Interviewer: This site on a bacterial DUF2190 family protein mixes small hydrophobic side chains with charged, mostly acidic ones. How does a nanobody cover the former without burying the latter unpaired?

The target sequence: MGRQIGEQLAGRSILRLPVAKGTKLVDGDIVALNAEGYAVQASKAADLVAAGAAQEHADNTAGENGDCYVRVQRGVFVLKNEGDIKETDLLKPCYFAGPDSVTLTADGSSVAGKVFAVEGDVVAVDMF

The starting nanobody: EVQLVESGGGLVQAGGSLRLSCVASGITIGSHILAWYRQPPGNERDWVATIAGKLILYADSVKGRFTVSRDNAKNTLYLQMNSLEPEDTATYYCWDQDNKIWGQGTLVTVSS

Co-folded model of the target and the binder:
């Protein structure tokens, strides 16, 4: 039986994503897909595709790729500002700097989403 | 022990108003990223609103009807819900993103 990569429910923007080998996700984590299409915690790493926020715990630390799934909500999420994102950067792409933080620096990272709003130490990031 | 406790839910007729409270203990919520979510019966949990410092964001479905606020002196997050509709029926949860802690929820039922 083939692995299900994702499922989007109408009106809810929810994906059901297979979890990567050795990965633990907690409710509220920012989730990305790795190069193989499996859900991991967001981080400063190349080749990630931002997915959204986990809606549940999913613990695949002892499993193989896709042995469990996680529901991930698409949307706009508040992440920490590395300090370089300003209000003049509205609608620009921003990049993961850590599991809950973003920067304008693309090097060694992946797009987290678009800058939706900026307020000092926090940035609303559009991950639709 | 760190806890978030929601209250203020109940039964209200469509068009009515309710004010939800989320009281934090064991932590100070001052500058935390805080949010309200709701889970309609039989459905997935939906984001409602986020407050982080001066930044306030609302889901499109509640804009203009709901207002989030906080009172740091009372360590309390609020959700004022006006012009309630049956589609607002859900268990409402507060969320502290900094600590990744959920409250236990308070049920809001909106009758037509």
């Amino acid at each position: 039986m083939g692995r299900q990569i994702g499922e989007q429910l109408a009106g809810r923007s929810i994906l059901r994503l297979p979890v990567a080998k050795g990965t633990k996700l907690v409710d509220g984590d920012i989730v990305a897909l790795n190069a193989e299409g499996y859900a991991v915690q967001a981080s400063k790493a190349a080749d990630l595709v931002a997915a959204g926020a986990a809606q549940e715990h999913a613990d695949n630390t002892a499993g193989e790729n896709g042995d469990c799934y996680v529901r991930v909500q698409r949307g706009v999420f508040v992440l920490k500002n590395e300090g370089d994102i300003k209000e003049t950067d509205l609608l620009k792409p921003c990049y993961f700097a850590g599991p809950d933080s973003v920067t304008l620096t693309a090097d060694g990272s992946s797009v987290a989403g678009k800058v939706f709003a900026v307020e000092g130490d926090v940035v609303a990031v559009d991950m639709f | 022990e760190v806890q978030l406790v929601e209250s203020g839910g109940g039964l209200v007729q469509a068009g009515g108003s309710l004010r939800l409270s989320c009281v934090a203990s064991g932590i100070t919520i001052g500058s935390h990223i805080l949010a309200w979510y709701r889970q309609p019966p039989g459905n997935e949990r939906d984001w409602v609103a986020t407050i982080a410092g001066k930044l306030i964001l609302y889901a499109d479905s509640v804009k203009g009807r709901f207002t989030v606020s906080r009172d740091n002196a009372k360590n309390t997050l609020y959700l004022q819900m006006n012009s309630l509709e049956p589609e607002d029926t859900a268990t409402y949860y507060c969320w502290d993103q900094d600590n990744k802690i959920w409250g236990q929820g308070t049920l809001v039922t909106v009758s037509s």

Designer: Numbering each chain sequentially, binder Ile33, Thr50 and Leu55 initially cover target Val78, while binder Glu44, Arg45 and Lys100 pair with target Arg71, Asp27 and Asp29. All structures and binding outcomes here are computed, not measured. Each design builds on the best so far, the incumbent.

Interviewer: Which way does binding move with D98Y+N99T?

Designer: Predicted binding deteriorates sharply, leaving no reliable pose. Neither original CDR3 residue touches the target steadily, so contacts don't explain it.

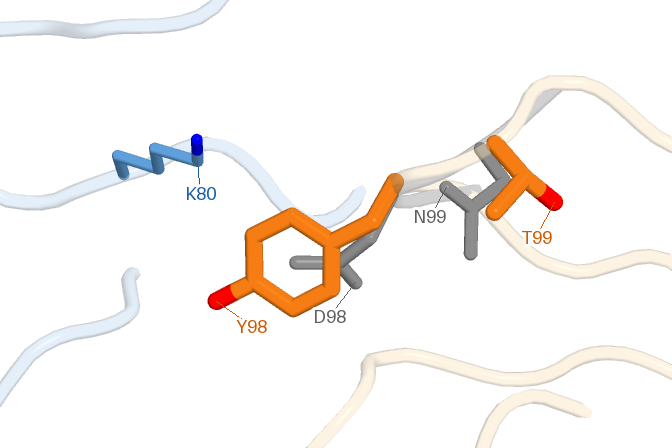
D98Y+N99T is overlaid on the earlier pose near target Lys80, with old side chains gray, new ones orange and target residues blue. Throughout, dashed lines are the polar contacts of just the one model drawn; a bond that most other predictions lack is treated as absent in the text.

Interviewer: Is L55N+A59S a stronger binder?

Designer: Yes, it is predicted stronger and becomes the incumbent. In CDR2, polar Asn55 leaves target Val78 but stays against Glu119; position 59 still has no steady contact. The pose shifts, bringing binder Trp47 and Leu57 onto Val78 as Ile33 leaves it. That repacking may be the benefit, though neither mutation is isolated.

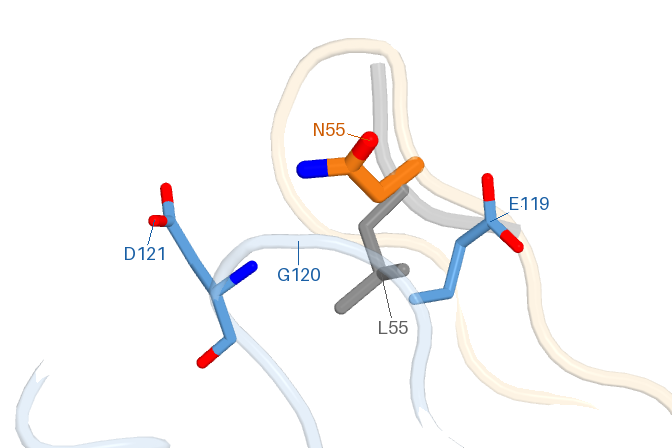
L55N is shown near target Glu119, Gly120 and Asp121, with the old binder overlaid on the new pose.

Interviewer: Would L57Y+K100R raise or lower binding against this incumbent?

Designer: Lower it greatly, by prediction, with no dependable placement. Binder Leu57 lies against target Val78, Ala117 and Val122, where tyrosine may be too bulky. Arginine preserves the charge that pairs with target Asp29.

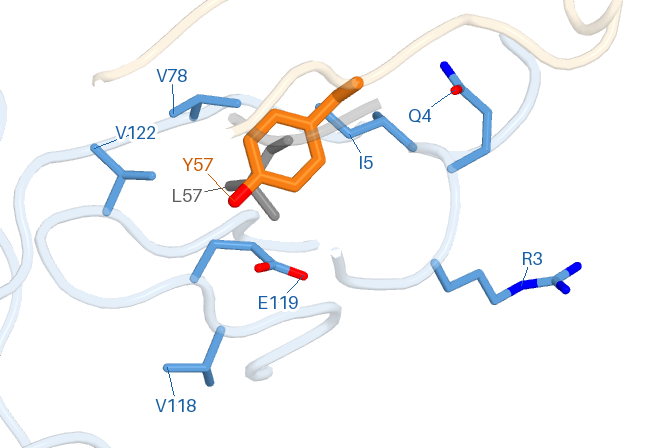
L57Y is shown with target Val78, Glu119 and Val122.

Interviewer: What direction does L57V+D98L take?

Designer: Steeply downward in modelled binding, and the pose is uncertain. Shorter valine may underfill that hydrophobic patch, while leucine cannot keep the salt bridge that binder Asp98 now makes with target Lys80.

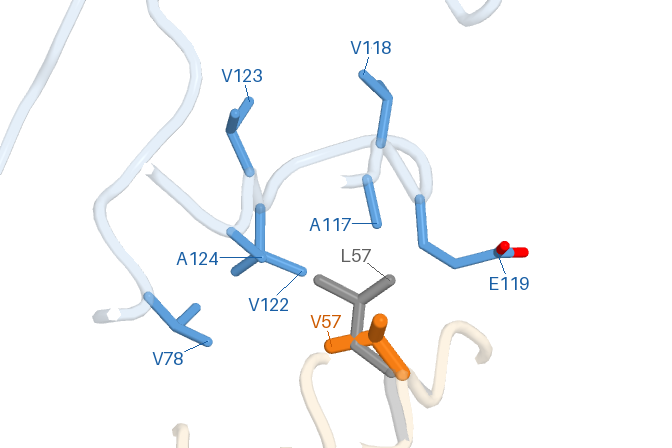
L57V is overlaid on the earlier pose near target Val78, Ala117 and Val122.

Interviewer: Does I33L+I56L bind more strongly?

Designer: No, it is predicted much weaker, without a settled pose. Ile33 in CDR1 rests against target Lys80, and binder Ile56 only grazes target Glu119. These contacts hardly explain such a cost for rearranged branching.

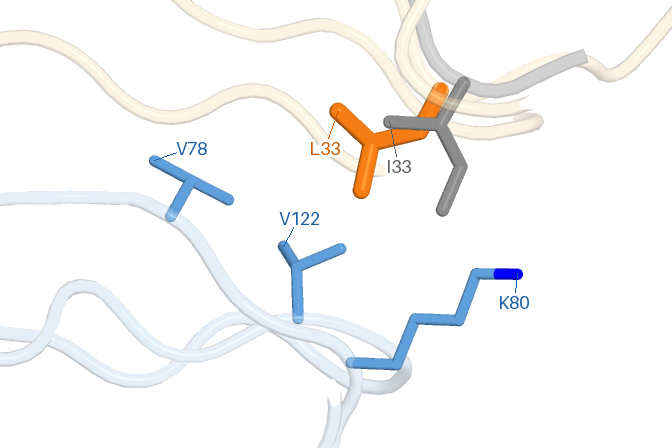
I33L is shown with target Val78, Lys80 and Val122.

Interviewer: Should T50K+D98N raise binding or lower it?

Designer: A large drop is expected, and no clear pose emerges. Lysine puts a long, charged chain where binder Thr50 meets target Val78, and asparagine removes the charge facing target Lys80. Either could hurt.

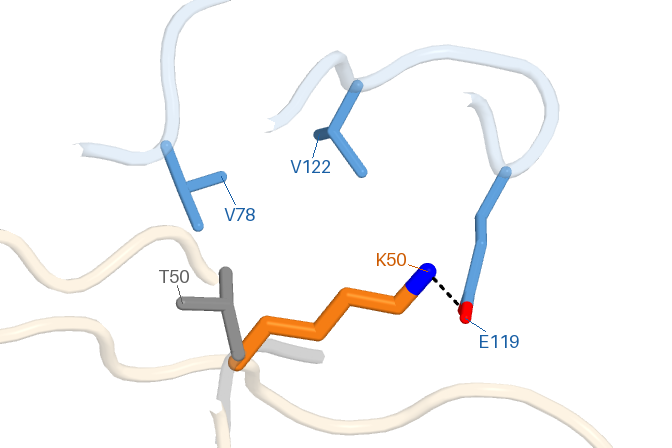
T50K is shown with target Val78, Glu119 and Val122.

Interviewer: How does binding change with A52S+N55L?

Designer: It deteriorates in the prediction. Binder Ser52 touches target Val122 as alanine does, but Leu55 and Ile33 return to target Val78 while Trp47 and Leu57 leave it. This reverses the earlier shift, suggesting that position 55 influences which residues cover Val78.

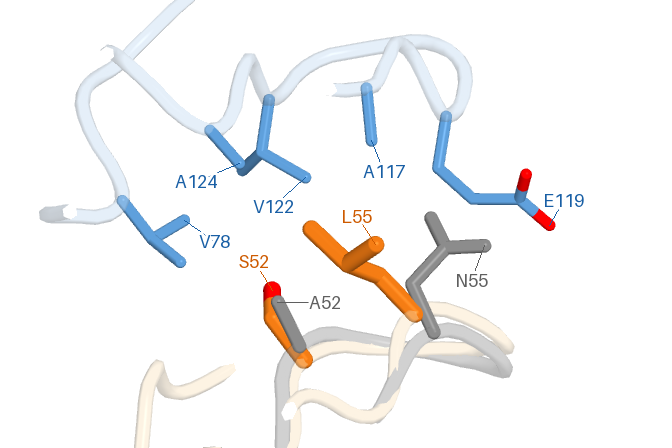
A52S+N55L is shown near target Val78, Glu119 and Val122, with the old binder overlaid on the new pose.

Interviewer: Is T50G+L57F stronger?

Designer: No, it is modelled as far weaker and cannot be placed reliably. Both original side chains cover target Val78. Glycine removes one, and phenylalanine's rigid ring may fit poorly in place of the other.

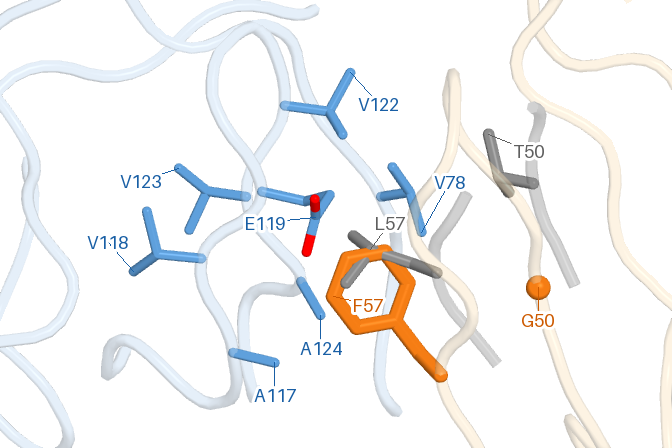
T50G+L57F is shown with target Val78, Ala117 and Val122.

Interviewer: Would L57M+K100R raise or lower binding?

Designer: Raise it, the prediction says, making this the incumbent. Binder Met57 keeps most of leucine's contacts and reaches target Val118 and Ala124, perhaps because its flexible chain follows the surface. Binder Arg100 retains the salt bridge to target Asp29, and binder Gln97 moves its hydrogen bond from the target's Val78 backbone to its Asp100. Neither mutation can take sole credit.

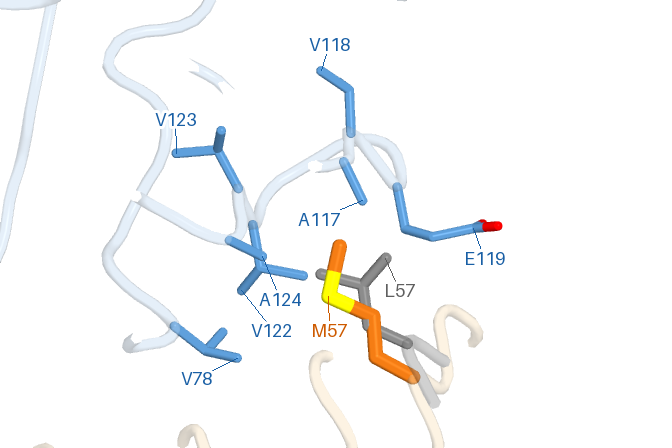
L57M is shown with target Val78, Val118 and Ala124.

Interviewer: Which way does N55I+M57L+S59A go?

Designer: Computed binding falls steeply, with no trustworthy pose. Binder Leu57 and Ala59 are accommodated in earlier designs, so suspicion falls on hydrophobic Ile55 beside target Glu119, although losing methionine's reach may contribute.

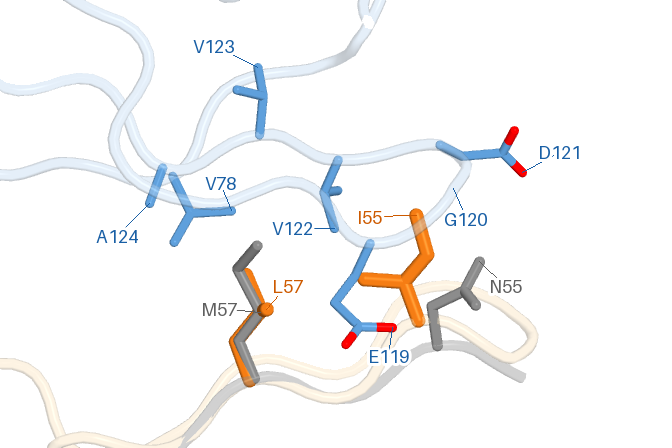
N55I+M57L is overlaid on the earlier pose near target Val78, Glu119 and Asp121.

Interviewer: Is A52G+Q97K+R100I a stronger binder?

Designer: No, it is predicted far weaker, its placement unresolved. It removes the methyl group against target Val122, the amide bonded to target Asp100 and the charge paired with target Asp29. Any of these could matter.

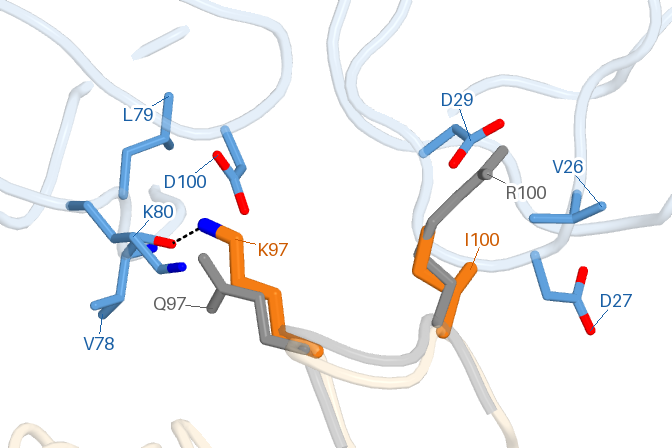
Q97K+R100I is shown with target Asp29, Lys80 and Asp100.

Interviewer: Would I56G+D98T+R100E move binding up or down?

Designer: Far down, by prediction, without a convincing pose. Glutamate probably repels target Asp29, threonine forfeits the salt bridge to target Lys80, and glycine may loosen CDR2.

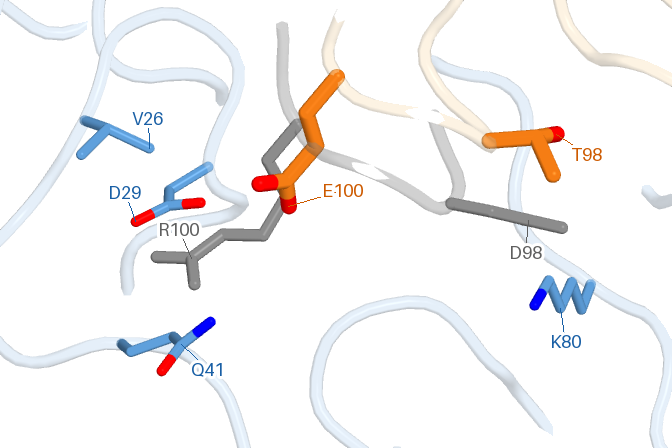
D98T+R100E is shown with target Val26, Asp29 and Lys80.

Interviewer: What is the direction for A52T+S59N+R100H?

Designer: Modelled binding deteriorates greatly, and the pose is undefined. Histidine, shorter than arginine and mostly neutral, is probably a poor partner for target Asp29. Branched threonine may also crowd target Val122.

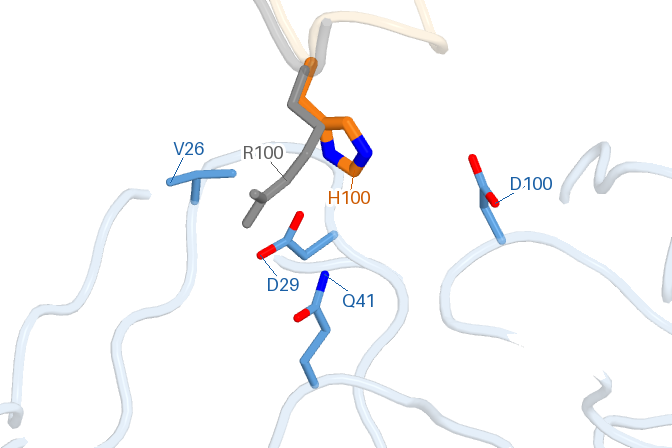
R100H is shown with target Val26, Asp29 and Asp100.

Interviewer: Does T50S+W95Y+R100D bind better?

Designer: No, much worse in the prediction, with no secure placement. Aspartate would face target Asp29 with a like charge, while serine and tyrosine offer less surface to target Val78 and Gly28, respectively.

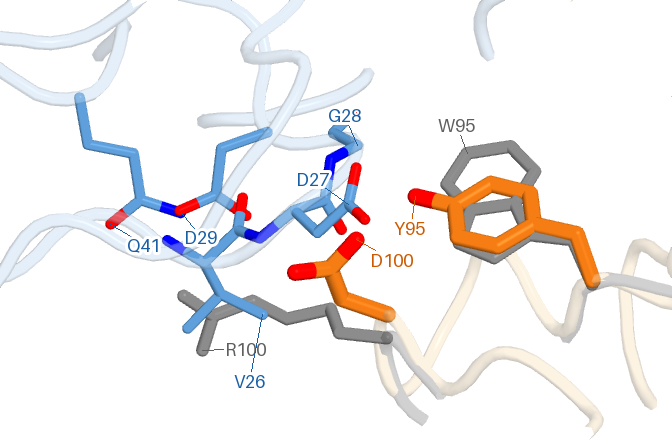
W95Y+R100D is overlaid on the earlier pose near target Gly28 and Asp29.

Interviewer: Would A52I+N55Y+M57R raise or lower binding?

Designer: It is expected to lower it severely, and no credible pose remains. Larger side chains may crowd target Val122 and Glu119, and arginine brings charge onto the largely hydrophobic patch that methionine covers.

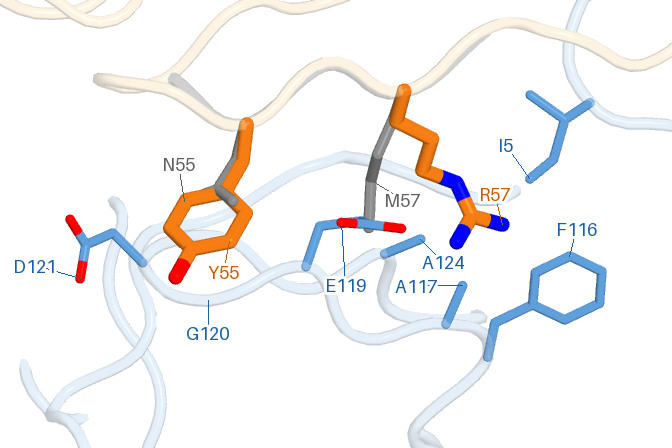
N55Y+M57R is overlaid on the earlier pose near target Ala117, Glu119 and Ala124.

Interviewer: How does binding respond to I33T+I56F?

Designer: Predicted binding drops sharply, leaving the pose in doubt. Threonine offers less hydrocarbon to target Lys80. Binder Ile56 merely brushes the target, so contacts say little about phenylalanine's part.

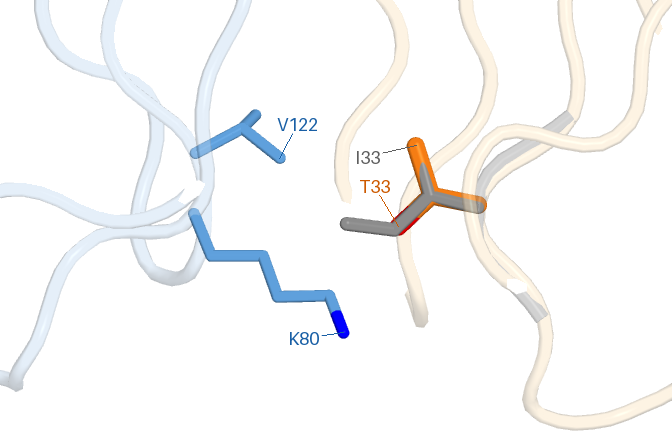
I33T is overlaid on the earlier pose near target Lys80 and Val122.

Interviewer: Is I33L+S59W+R100K stronger?

Designer: No, it is predicted much weaker. Binder Trp59 gains contact with target Val76 and Phe116, and Lys100 pairs with target Asp29 and Asp100. But binder residue 33 moves from target Lys80 to Val122, Met57 leaves target Val78, and Gln97 loses its hydrogen bond. The added contacts apparently fail to compensate.

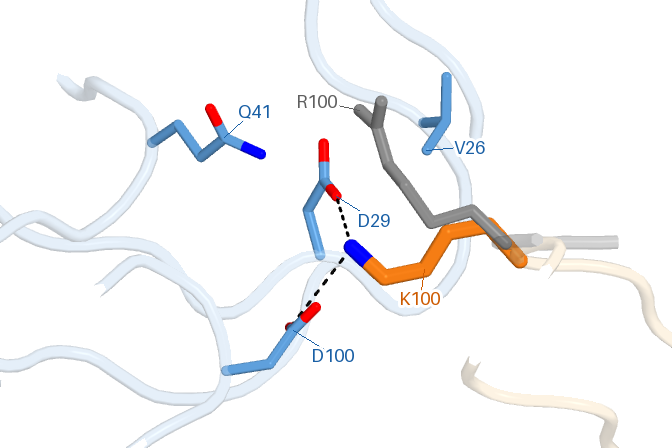
R100K is shown with target Val26, Asp29 and Asp100.

Interviewer: Should A52V+D98G+R100K raise or lower binding?

Designer: Lower it greatly, as modelled, with no firm pose. Lysine keeps the positive charge, so likelier causes are the lost salt bridge to target Lys80 or valine's bulk against target Val122.

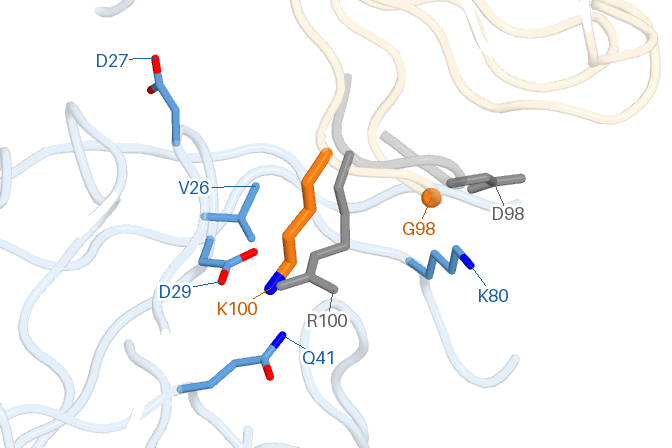
D98G+R100K is overlaid on the earlier pose near target Asp29 and Lys80.

Interviewer: Which way does binding move with G53K+N55S+S59T?

Designer: Predicted binding improves, and these mutations are kept. Binder Ser55 still rests on target Glu119, adding hydrogen bonds to the backbones of Glu119 and Asp121 and to Asp121's side chain. The backbones of binder Lys53 and Lys54 also gain bonds to Asp121, while Thr59 makes no steady contact. This network plausibly explains the gain, though the mutations arrive together.

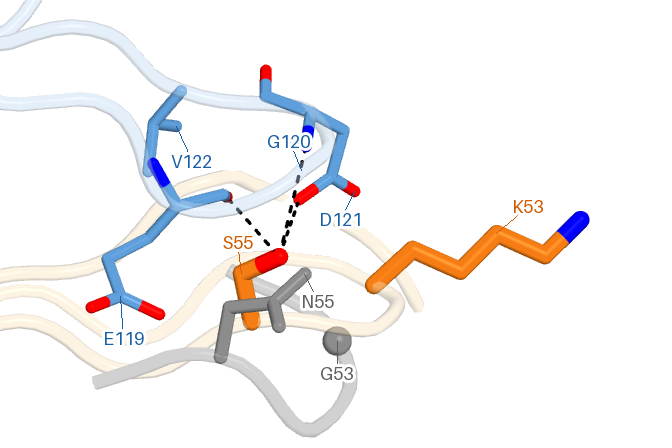
G53K+N55S is shown with target Glu119, Gly120, Asp121 and Val122.

Interviewer: Which design is best overall?

Designer: That last one, predicted to bind far better than the start, with a confidently modelled interface. It carries G53K+L55S+L57M+A59T+K100R.

Its sequence: EVQLVESGGGLVQAGGSLRLSCVASGITIGSHILAWYRQPPGNERDWVATIAKKSIMYTDSVKGRFTVSRDNAKNTLYLQMNSLEPEDTATYYCWDQDNRIWGQGTLVTVSS

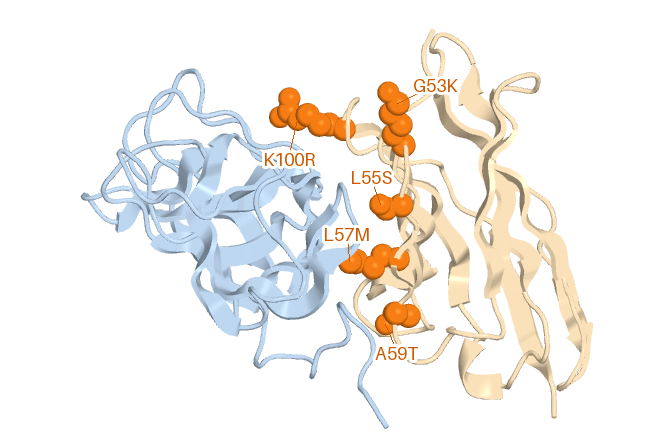
The final complex shows the target in pale blue and the binder in pale orange, with side chains that differ from the start as orange spheres.

Interviewer: What does this target want from a binder?

Designer: The predictions favor covering target Val78 with binder Trp47, Thr50 and a flexible hydrophobic residue at 57, such as methionine, with small Ala52 against target Val122. They favor a small polar residue at binder 55, hydrogen bonding alongside the neighboring backbone to the target's Glu119 to Asp121 turn. Around these, they favor matched charges: a long cation at binder 100 for target Asp29, Arg45 for target Asp27, and Asp98 for target Lys80, which binder Ile33 also touches.

They disfavor designs with rings or charge at binder 57, hydrophobic residues at 55, neutral or acidic residues at 100, or no acid at 98. Because every design combines mutations, these preferences remain inferences.